Client: What does the starting design look like, and how does it sit on its target, a bacterial anti-sigma factor antagonist?

The target sequence is: MTLKISTKLSEATTSYLVLDGKLDAITAPELEEFVDRNLDPAIATLILDLQALSFVSSAGLRIFAKLRKMMKSRDGKAFFVNLSPQVKKVFDIVKAVPIAEVFQDIEELDAYLANMQRKDTEEQD

The starting minibinder, 89 residues long, is: SAKALARLDYEGAKEWFLSVDPFEDPEGYFTALVIVTLGFNTAVAKGALSKKEIKEMKKILKKGKKLAKKALKKLDPELYKQNKDYFAQ

In silico complex, binder last:
Amino acid sequence: MTLKISTKLSEATTSYLVLDGKLDAITAPELEEFVDRNLDPAIATLILDLQALSFVSSAGLRIFAKLRKMMKSRDGKAFFVNLSPQVKKVFDIVKAVPIAEVFQDIEELDAYLANMQRKDTEEQD
Amino acid sequence: SAKALARLDYEGAKEWFLSVDPFEDPEGYFTALVIVTLGFNTAVAKGALSKKEIKEMKKILKKGKKLAKKALKKLDPELYKQNKDYFAQ
């Protein structure tokens, strides 16, 4: 039973985590503990790369919901990218609730964030 | 085993769901309800729950759906509107 968590890119306000393996009742606490110990309070954008995540259970979804709520409480956001088809089916089942903002890849996320920044500038006058 | 893991997943989701006050945190309660329902259905499919446990949890989920509907309509009507189909089932 394994989950490997690694940081791919670390910037002043953005943390990019790669999840490799399975996220279930045994491994979900490892993700929670990793974030509790390693996520700098200054981080406003948390990106979870799920390309290597082969399975997510209800325990895993609970931790994703907790992480999203934690980021919202600091006026930040959590994003999920590169979902496998199996994991995407689980997210589709629960999509009725605001657990995640999901993008196919980092390029789609970057375009989304750039568009939001441009809109803010235009509205400022 | 897959059976034991599904039961462990379910028990954690149930504990969380039961810990959320629907009138203090209606969005959190609704989120927990949806997630524990998935965990429950998975545990049932894996044969991880007794007939008594299934009967009891079905009652809890039915009550939870009514409470989530009531709480969202009162405290977060926009989220209720976005999920009317869920509650019409």

Consultant: All the structures and outcomes here are predicted by a model, and none has been checked by experiment. The binder mainly uses its first two helices. On helix 1, Leu5 and Leu8 lie against the target loop spanning Asp24, Ala25 and Ile26. Binder Asp9 hydrogen bonds to the target's Ala25 backbone and Ser57, while binder Trp16 rests on target Arg62.

Between the helices, binder Asp25 forms a salt bridge with target Lys69. Helix 2 supplies largely nonpolar contacts: its Val34 meets the target's Val94 and Val97, and its Ile35 meets the target's Ser58, Leu61 and Ile99. This design is the current lead until a step improves on it.

Client: The first step changes binder Leu8 to Lys. What happens?

Consultant: It ranks about the same, so the starting design stays. Leucine touches target Ala25, and so does lysine. The hydrocarbon stretch of lysine can probably stand in for leucine against such a small side chain.

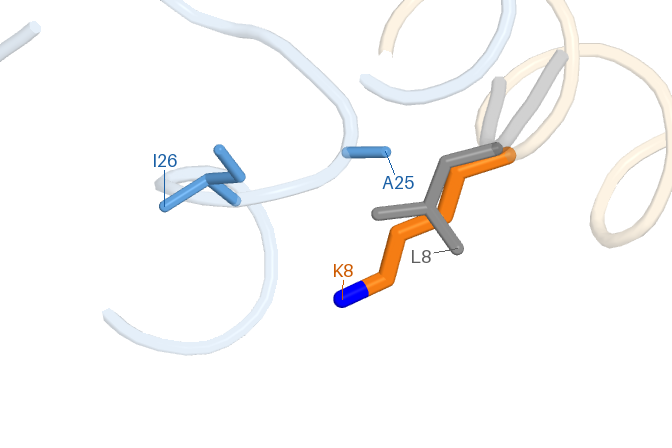
Binder Leu8 to Lys, with the old side chain in gray, the new one in orange, and target Ala25 and Ile26 in blue. Each close-up shows one of several predicted models, with close polar atoms joined by dashes; the discussion ignores those that don't recur across predictions.

Client: What about its neighbor, Asp9 to Thr?

Consultant: That variant is predicted to bind more weakly and is dropped. Aspartate hydrogen bonds to target Ala25 and Ser57, whereas with threonine the model cannot place the binder reliably. Threonine is uncharged and has less reach, so it may be unable to reproduce those bonds.

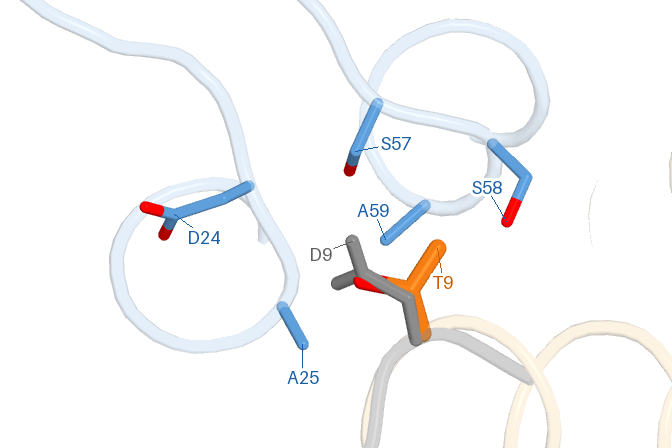
Binder Asp9 to Thr, laid onto the earlier design's pose near target Ala25, Ser57 and Ser58.

Client: And Leu5 to Met, earlier in the same helix?

Consultant: Predicted binding is essentially unchanged, and leucine stays. Both side chains lie against target Asp24 and Ile26, which suggests that a flexible nonpolar residue of similar size does the same job.

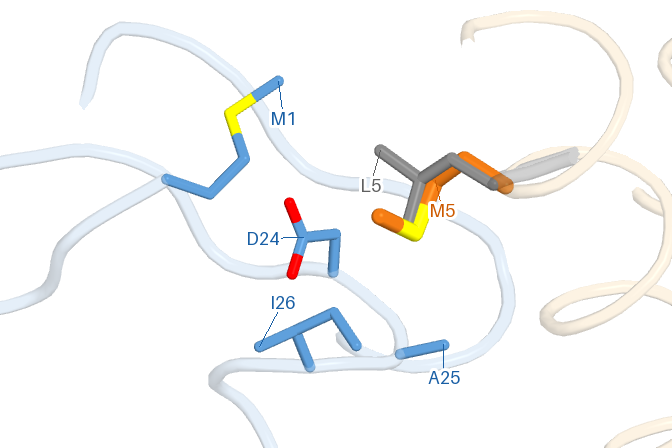
Binder Leu5 to Met beside target Met1, Asp24, Ala25 and Ile26.

Client: How does a charge reversal on helix 2, Glu27 to Lys, fare?

Consultant: It ranks level with the current lead and is not kept. Glutamate touches target Pro98, while lysine sits close to target Arg68, another positive charge. That might be expected to hurt, so the contacts do not readily explain the result.

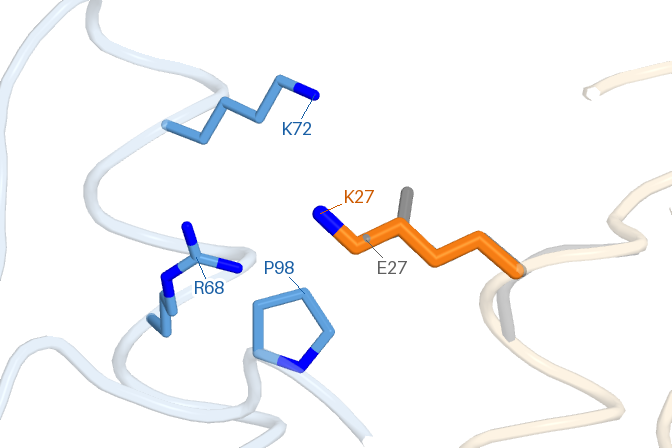
Binder Glu27 to Lys near target Arg68, Lys72 and Pro98.

Client: The next step pairs Val36 to Ala with Leu38 to Phe. What is the effect?

Consultant: The pair is predicted to bind more tightly, and both substitutions pass into the current lead. Both are on helix 2, but position 36 makes no lasting contact with the target before or after. Leu38 only grazes target Leu61, Val90 and Ile93, whereas phenylalanine settles against these and also the target's Ser57, Ser58 and Val94. Binder Asp9 gains a backbone hydrogen bond to target Ser58 as well.

The larger ring plausibly fills a hydrophobic patch that leucine hardly reaches, though this step alone cannot divide the credit between the substitutions.

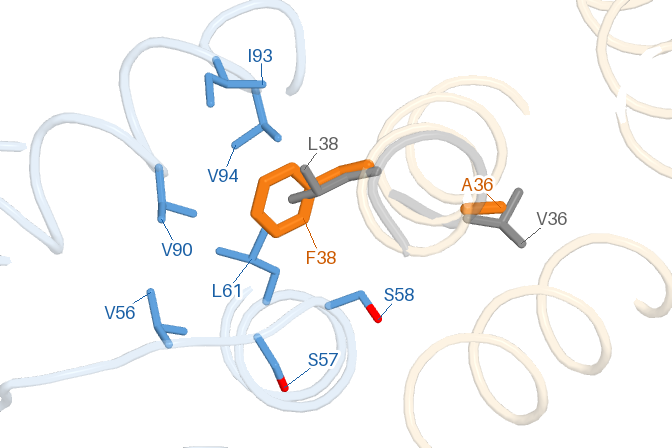
Binder Leu38 to Phe and Val36 to Ala, with target Ser58, Leu61, Val90, Ile93 and Val94.

Client: What does Val34 to Trp do, one turn away?

Consultant: It makes a poorer predicted binder, so valine stays. Valine contacts target Val94 and Val97, and tryptophan adds target Ile93 and Ala96, but binder Phe30 loses its own contact with that alanine. The bulky indole may disturb how the helix sits. Touching more residues need not mean a better fit.

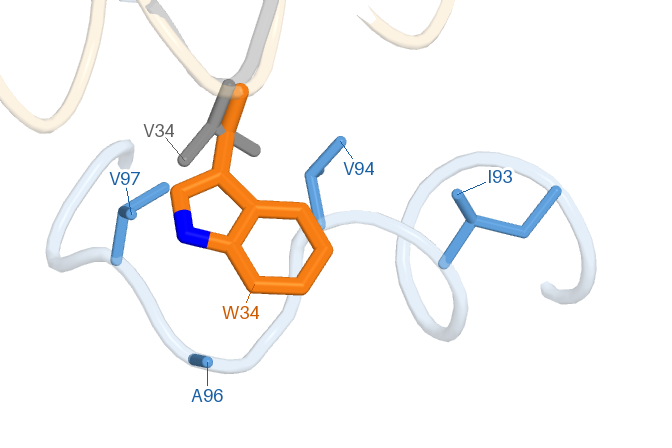
Binder Val34 to Trp beside target Ile93, Val94, Ala96 and Val97.

Client: Back on helix 1, what about Asp9 to Leu together with Ala13 to Gly?

Consultant: That design ranks far worse and is discarded. In the current lead, Asp9 hydrogen bonds to target Ala25, Ser57 and Ser58, and Ala13 brushes target Ser58 and Arg62. The variant has no dependable placement. A leucine side chain cannot hydrogen bond, and glycine tends to loosen helices, so either or both could be responsible.

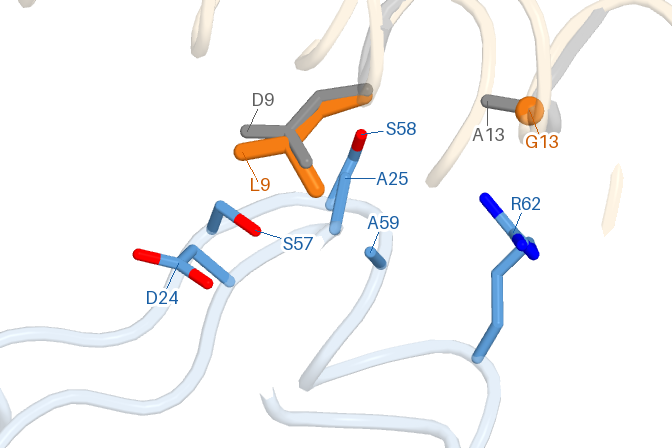
Binder Asp9 to Leu and Ala13 to Gly, laid onto the earlier design's pose near target Ala25, Ser57, Ser58 and Arg62.

Client: And Leu8 to Met combined with Phe38 to Ser?

Consultant: By the model, this variant is much less likely to bind, and neither substitution is kept. Leu8 rests on target Ala25, but methionine only skims it and target Ile26. Serine gives up the ring's broad contact, leaving a faint touch on target Val94, and binder Asp9 loses its backbone hydrogen bond to target Ser58. A small polar residue facing the hydrophobic patch seems the likelier cause, although the two effects are not separated.

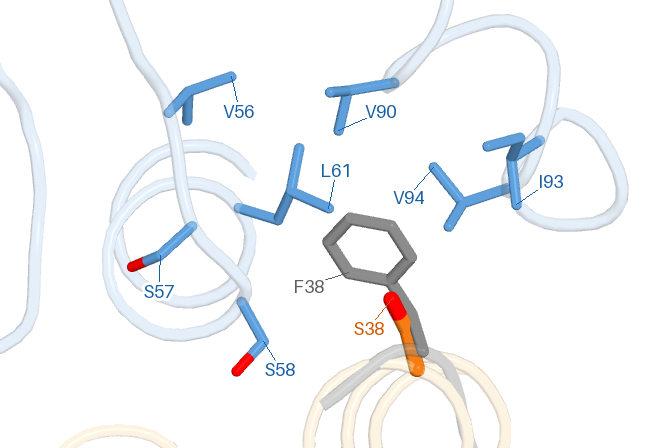
Binder Phe38 to Ser, with target Ser58, Leu61, Val90, Ile93 and Val94.

Client: What happens with Asp9 to Pro?

Consultant: The predicted effect is strongly negative, and aspartate stays. The model finds no trustworthy arrangement for this complex. Proline lacks both the carboxylate and the backbone NH, and it distorts helices, so it probably undoes the hydrogen bonding to target Ala25, Ser57 and Ser58.

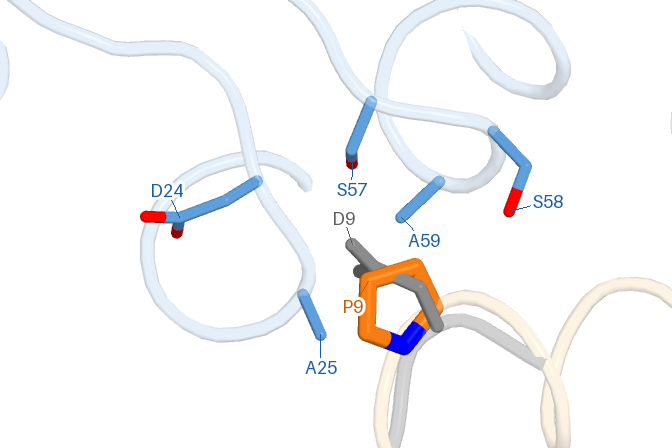
Binder Asp9 to Pro, laid onto the earlier design's pose beside target Ala25, Ser57 and Ser58.

Client: How about Phe30 to Met on helix 2?

Consultant: The ranking hardly moves, and the current lead stands. Phenylalanine touches target Ala96, while methionine has no persistent partner on the target. That contact appears to contribute little.

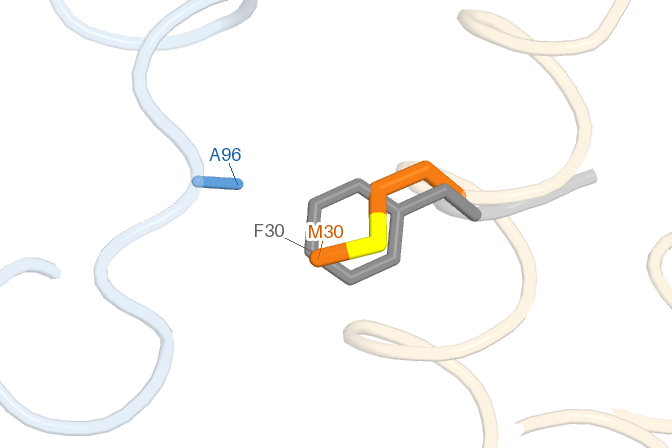
Binder Phe30 to Met near target Ala96.

Client: What comes of Gly28 to Glu, near the start of that helix?

Consultant: It gives a better predicted binder, which becomes the current lead. Glycine makes no regular contact with the target, whereas glutamate lies along target Lys69 and forms a salt bridge with it. The gain probably comes from placing a negative charge within reach of that lysine.

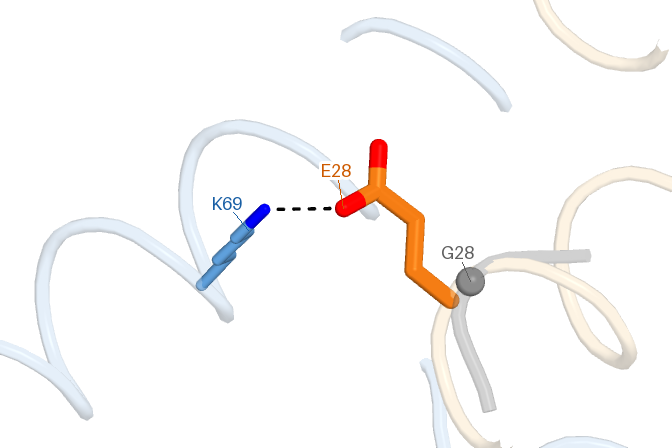
Binder Gly28 to Glu beside target Lys69.

Client: And Gly39 to Asn, further along?

Consultant: Predicted binding is much weaker, so glycine is retained. Gly39 just brushes target Ser58, and with asparagine the binder's position becomes uncertain. There may be too little room for that side chain where the helix passes the target.

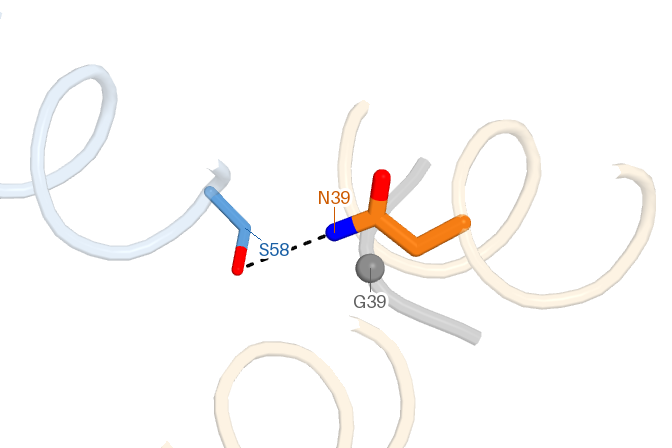
Binder Gly39 to Asn beside target Ser58.

Client: What about Gly12 to Ile on helix 1?

Consultant: This one ranks better and is carried forward. Glycine makes only glancing contact with target Arg62, while isoleucine fits against target Ala25 and Ala59. It likely fills a gap between their methyl groups, right next to binder Asp9. Replacing glycine may also steady the helix.

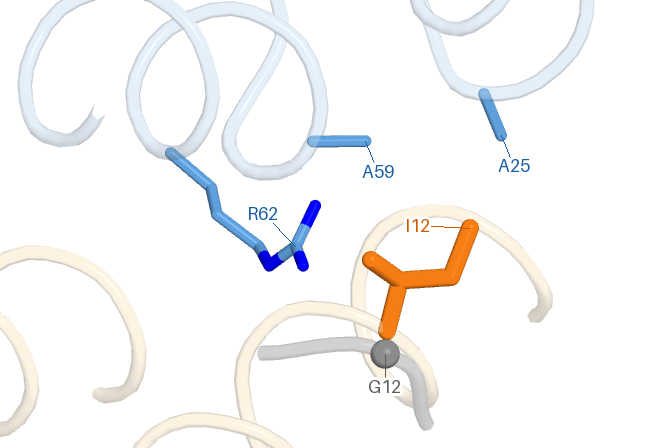
Binder Gly12 to Ile with target Ala25, Ala59 and Arg62.

Client: Asp9 to Glu lengthens the side chain with the same charge. How does it do?

Consultant: It is predicted to bind more weakly than the current lead and is set aside. Glutamate keeps hydrogen bonds to target Ala25, Ser57 and Ser58, and even reaches the backbone of target Ala59. However, its charge comes close to target Asp24, and binder Leu5 loses contact with that residue. Repulsion and the extra length may outweigh the added bonding.

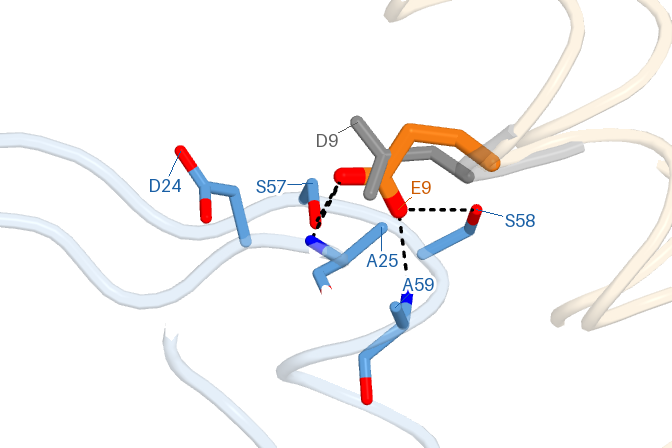
Binder Asp9 to Glu among target Asp24, Ala25, Ser57, Ser58 and Ala59.

Client: What does Leu8 to His do?

Consultant: The predicted effect is neutral, and leucine remains. Histidine rests on target Ala25 just as leucine does, and as lysine does in the earlier step, so this contact seems undemanding about chemistry.

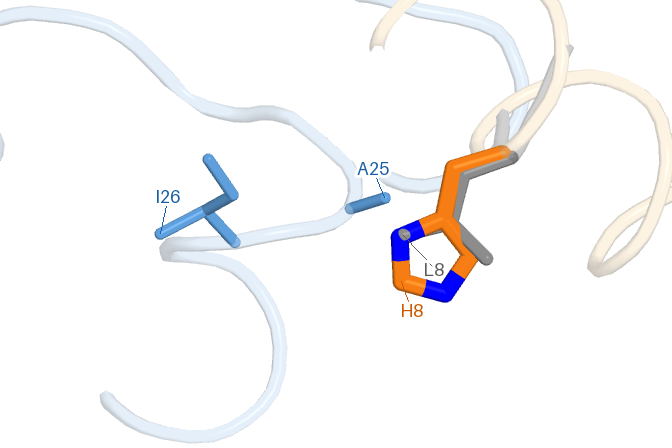
Binder Leu8 to His beside target Ala25 and Ile26.

Client: And Val34 to Ile?

Consultant: By the model, it is about equally likely to bind, so it is not adopted. In the current lead valine touches target Val94, and isoleucine also reaches target Val97. The position seems to accept an extra carbon without benefit, though not the bulk of tryptophan.

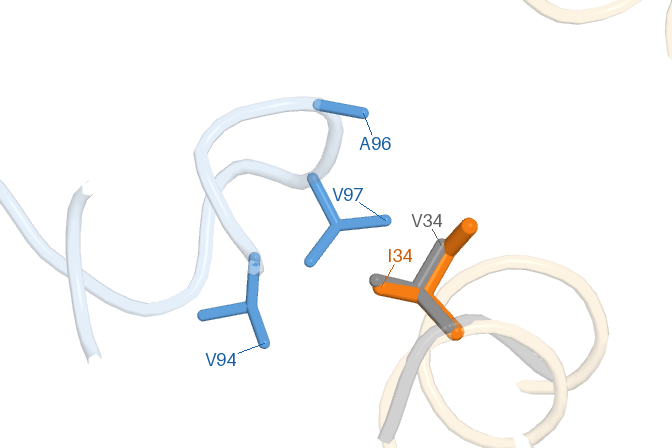
Binder Val34 to Ile near target Val94, Ala96 and Val97.

Client: What happens with Phe38 to Leu?

Consultant: The design ranks worse, and phenylalanine stays. The ring contacts target Ser58, Leu61, Val90, Ile93 and Val94, of which leucine keeps only Val94. Since binder Ala36 is still present, this step isolates position 38 and supports the inference that the ring drives the earlier paired gain.

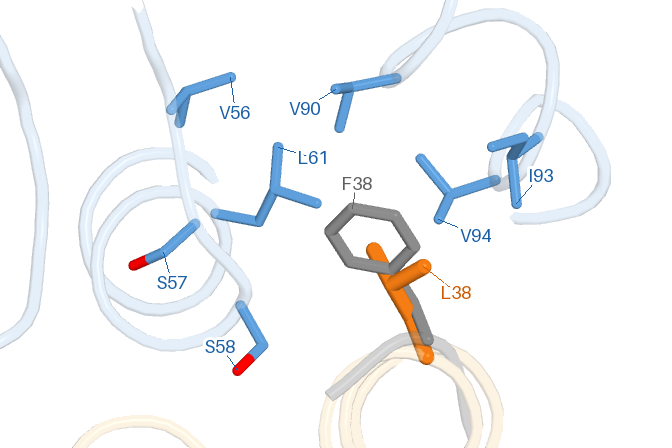
Binder Phe38 to Leu with target Ser58, Leu61, Val90, Ile93 and Val94.

Client: Which design comes out best overall?

Consultant: The one carrying Gly12 to Ile, Gly28 to Glu, Val36 to Ala and Leu38 to Phe. It ranks far better than the start, and its interface is predicted with confidence.

Its sequence is: SAKALARLDYEIAKEWFLSVDPFEDPEEYFTALVIATFGFNTAVAKGALSKKEIKEMKKILKKGKKLAKKALKKLDPELYKQNKDYFAQ

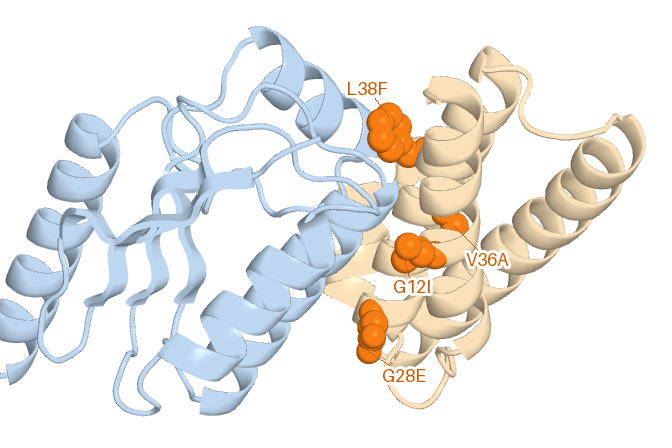
The whole final complex, with the target in pale blue, the binder in pale orange, and side chains that differ from the start as orange spheres.

Client: So what does this target want from a binder?

Consultant: The predictions favor a polar anchor alongside a hydrophobic one. The first is aspartate at binder position 9, which hydrogen bonds to target Ala25, Ser57 and Ser58 and outranks every replacement tried, even glutamate. The second is phenylalanine at binder position 38, large enough to cover target Leu61, Val90, Ile93 and Val94.

They also favor a nonpolar side chain such as isoleucine at binder position 12, against target Ala25 and Ala59, and glutamate at binder position 28, facing target Lys69. In the best design, binder Asp25 pairs with that lysine too, and binder Glu27 pairs with target Arg68 and Lys72, although reversing its charge makes little difference in the starting design. Binder Trp16 and Ile35 add packing, but no step varies them.

Binder positions 5, 8 and 30 tolerate the single substitutions tried, and position 34 suits valine or isoleucine. The predictions argue against replacing Asp9, shrinking Phe38, or crowding the interface with tryptophan at position 34 or asparagine in place of Gly39.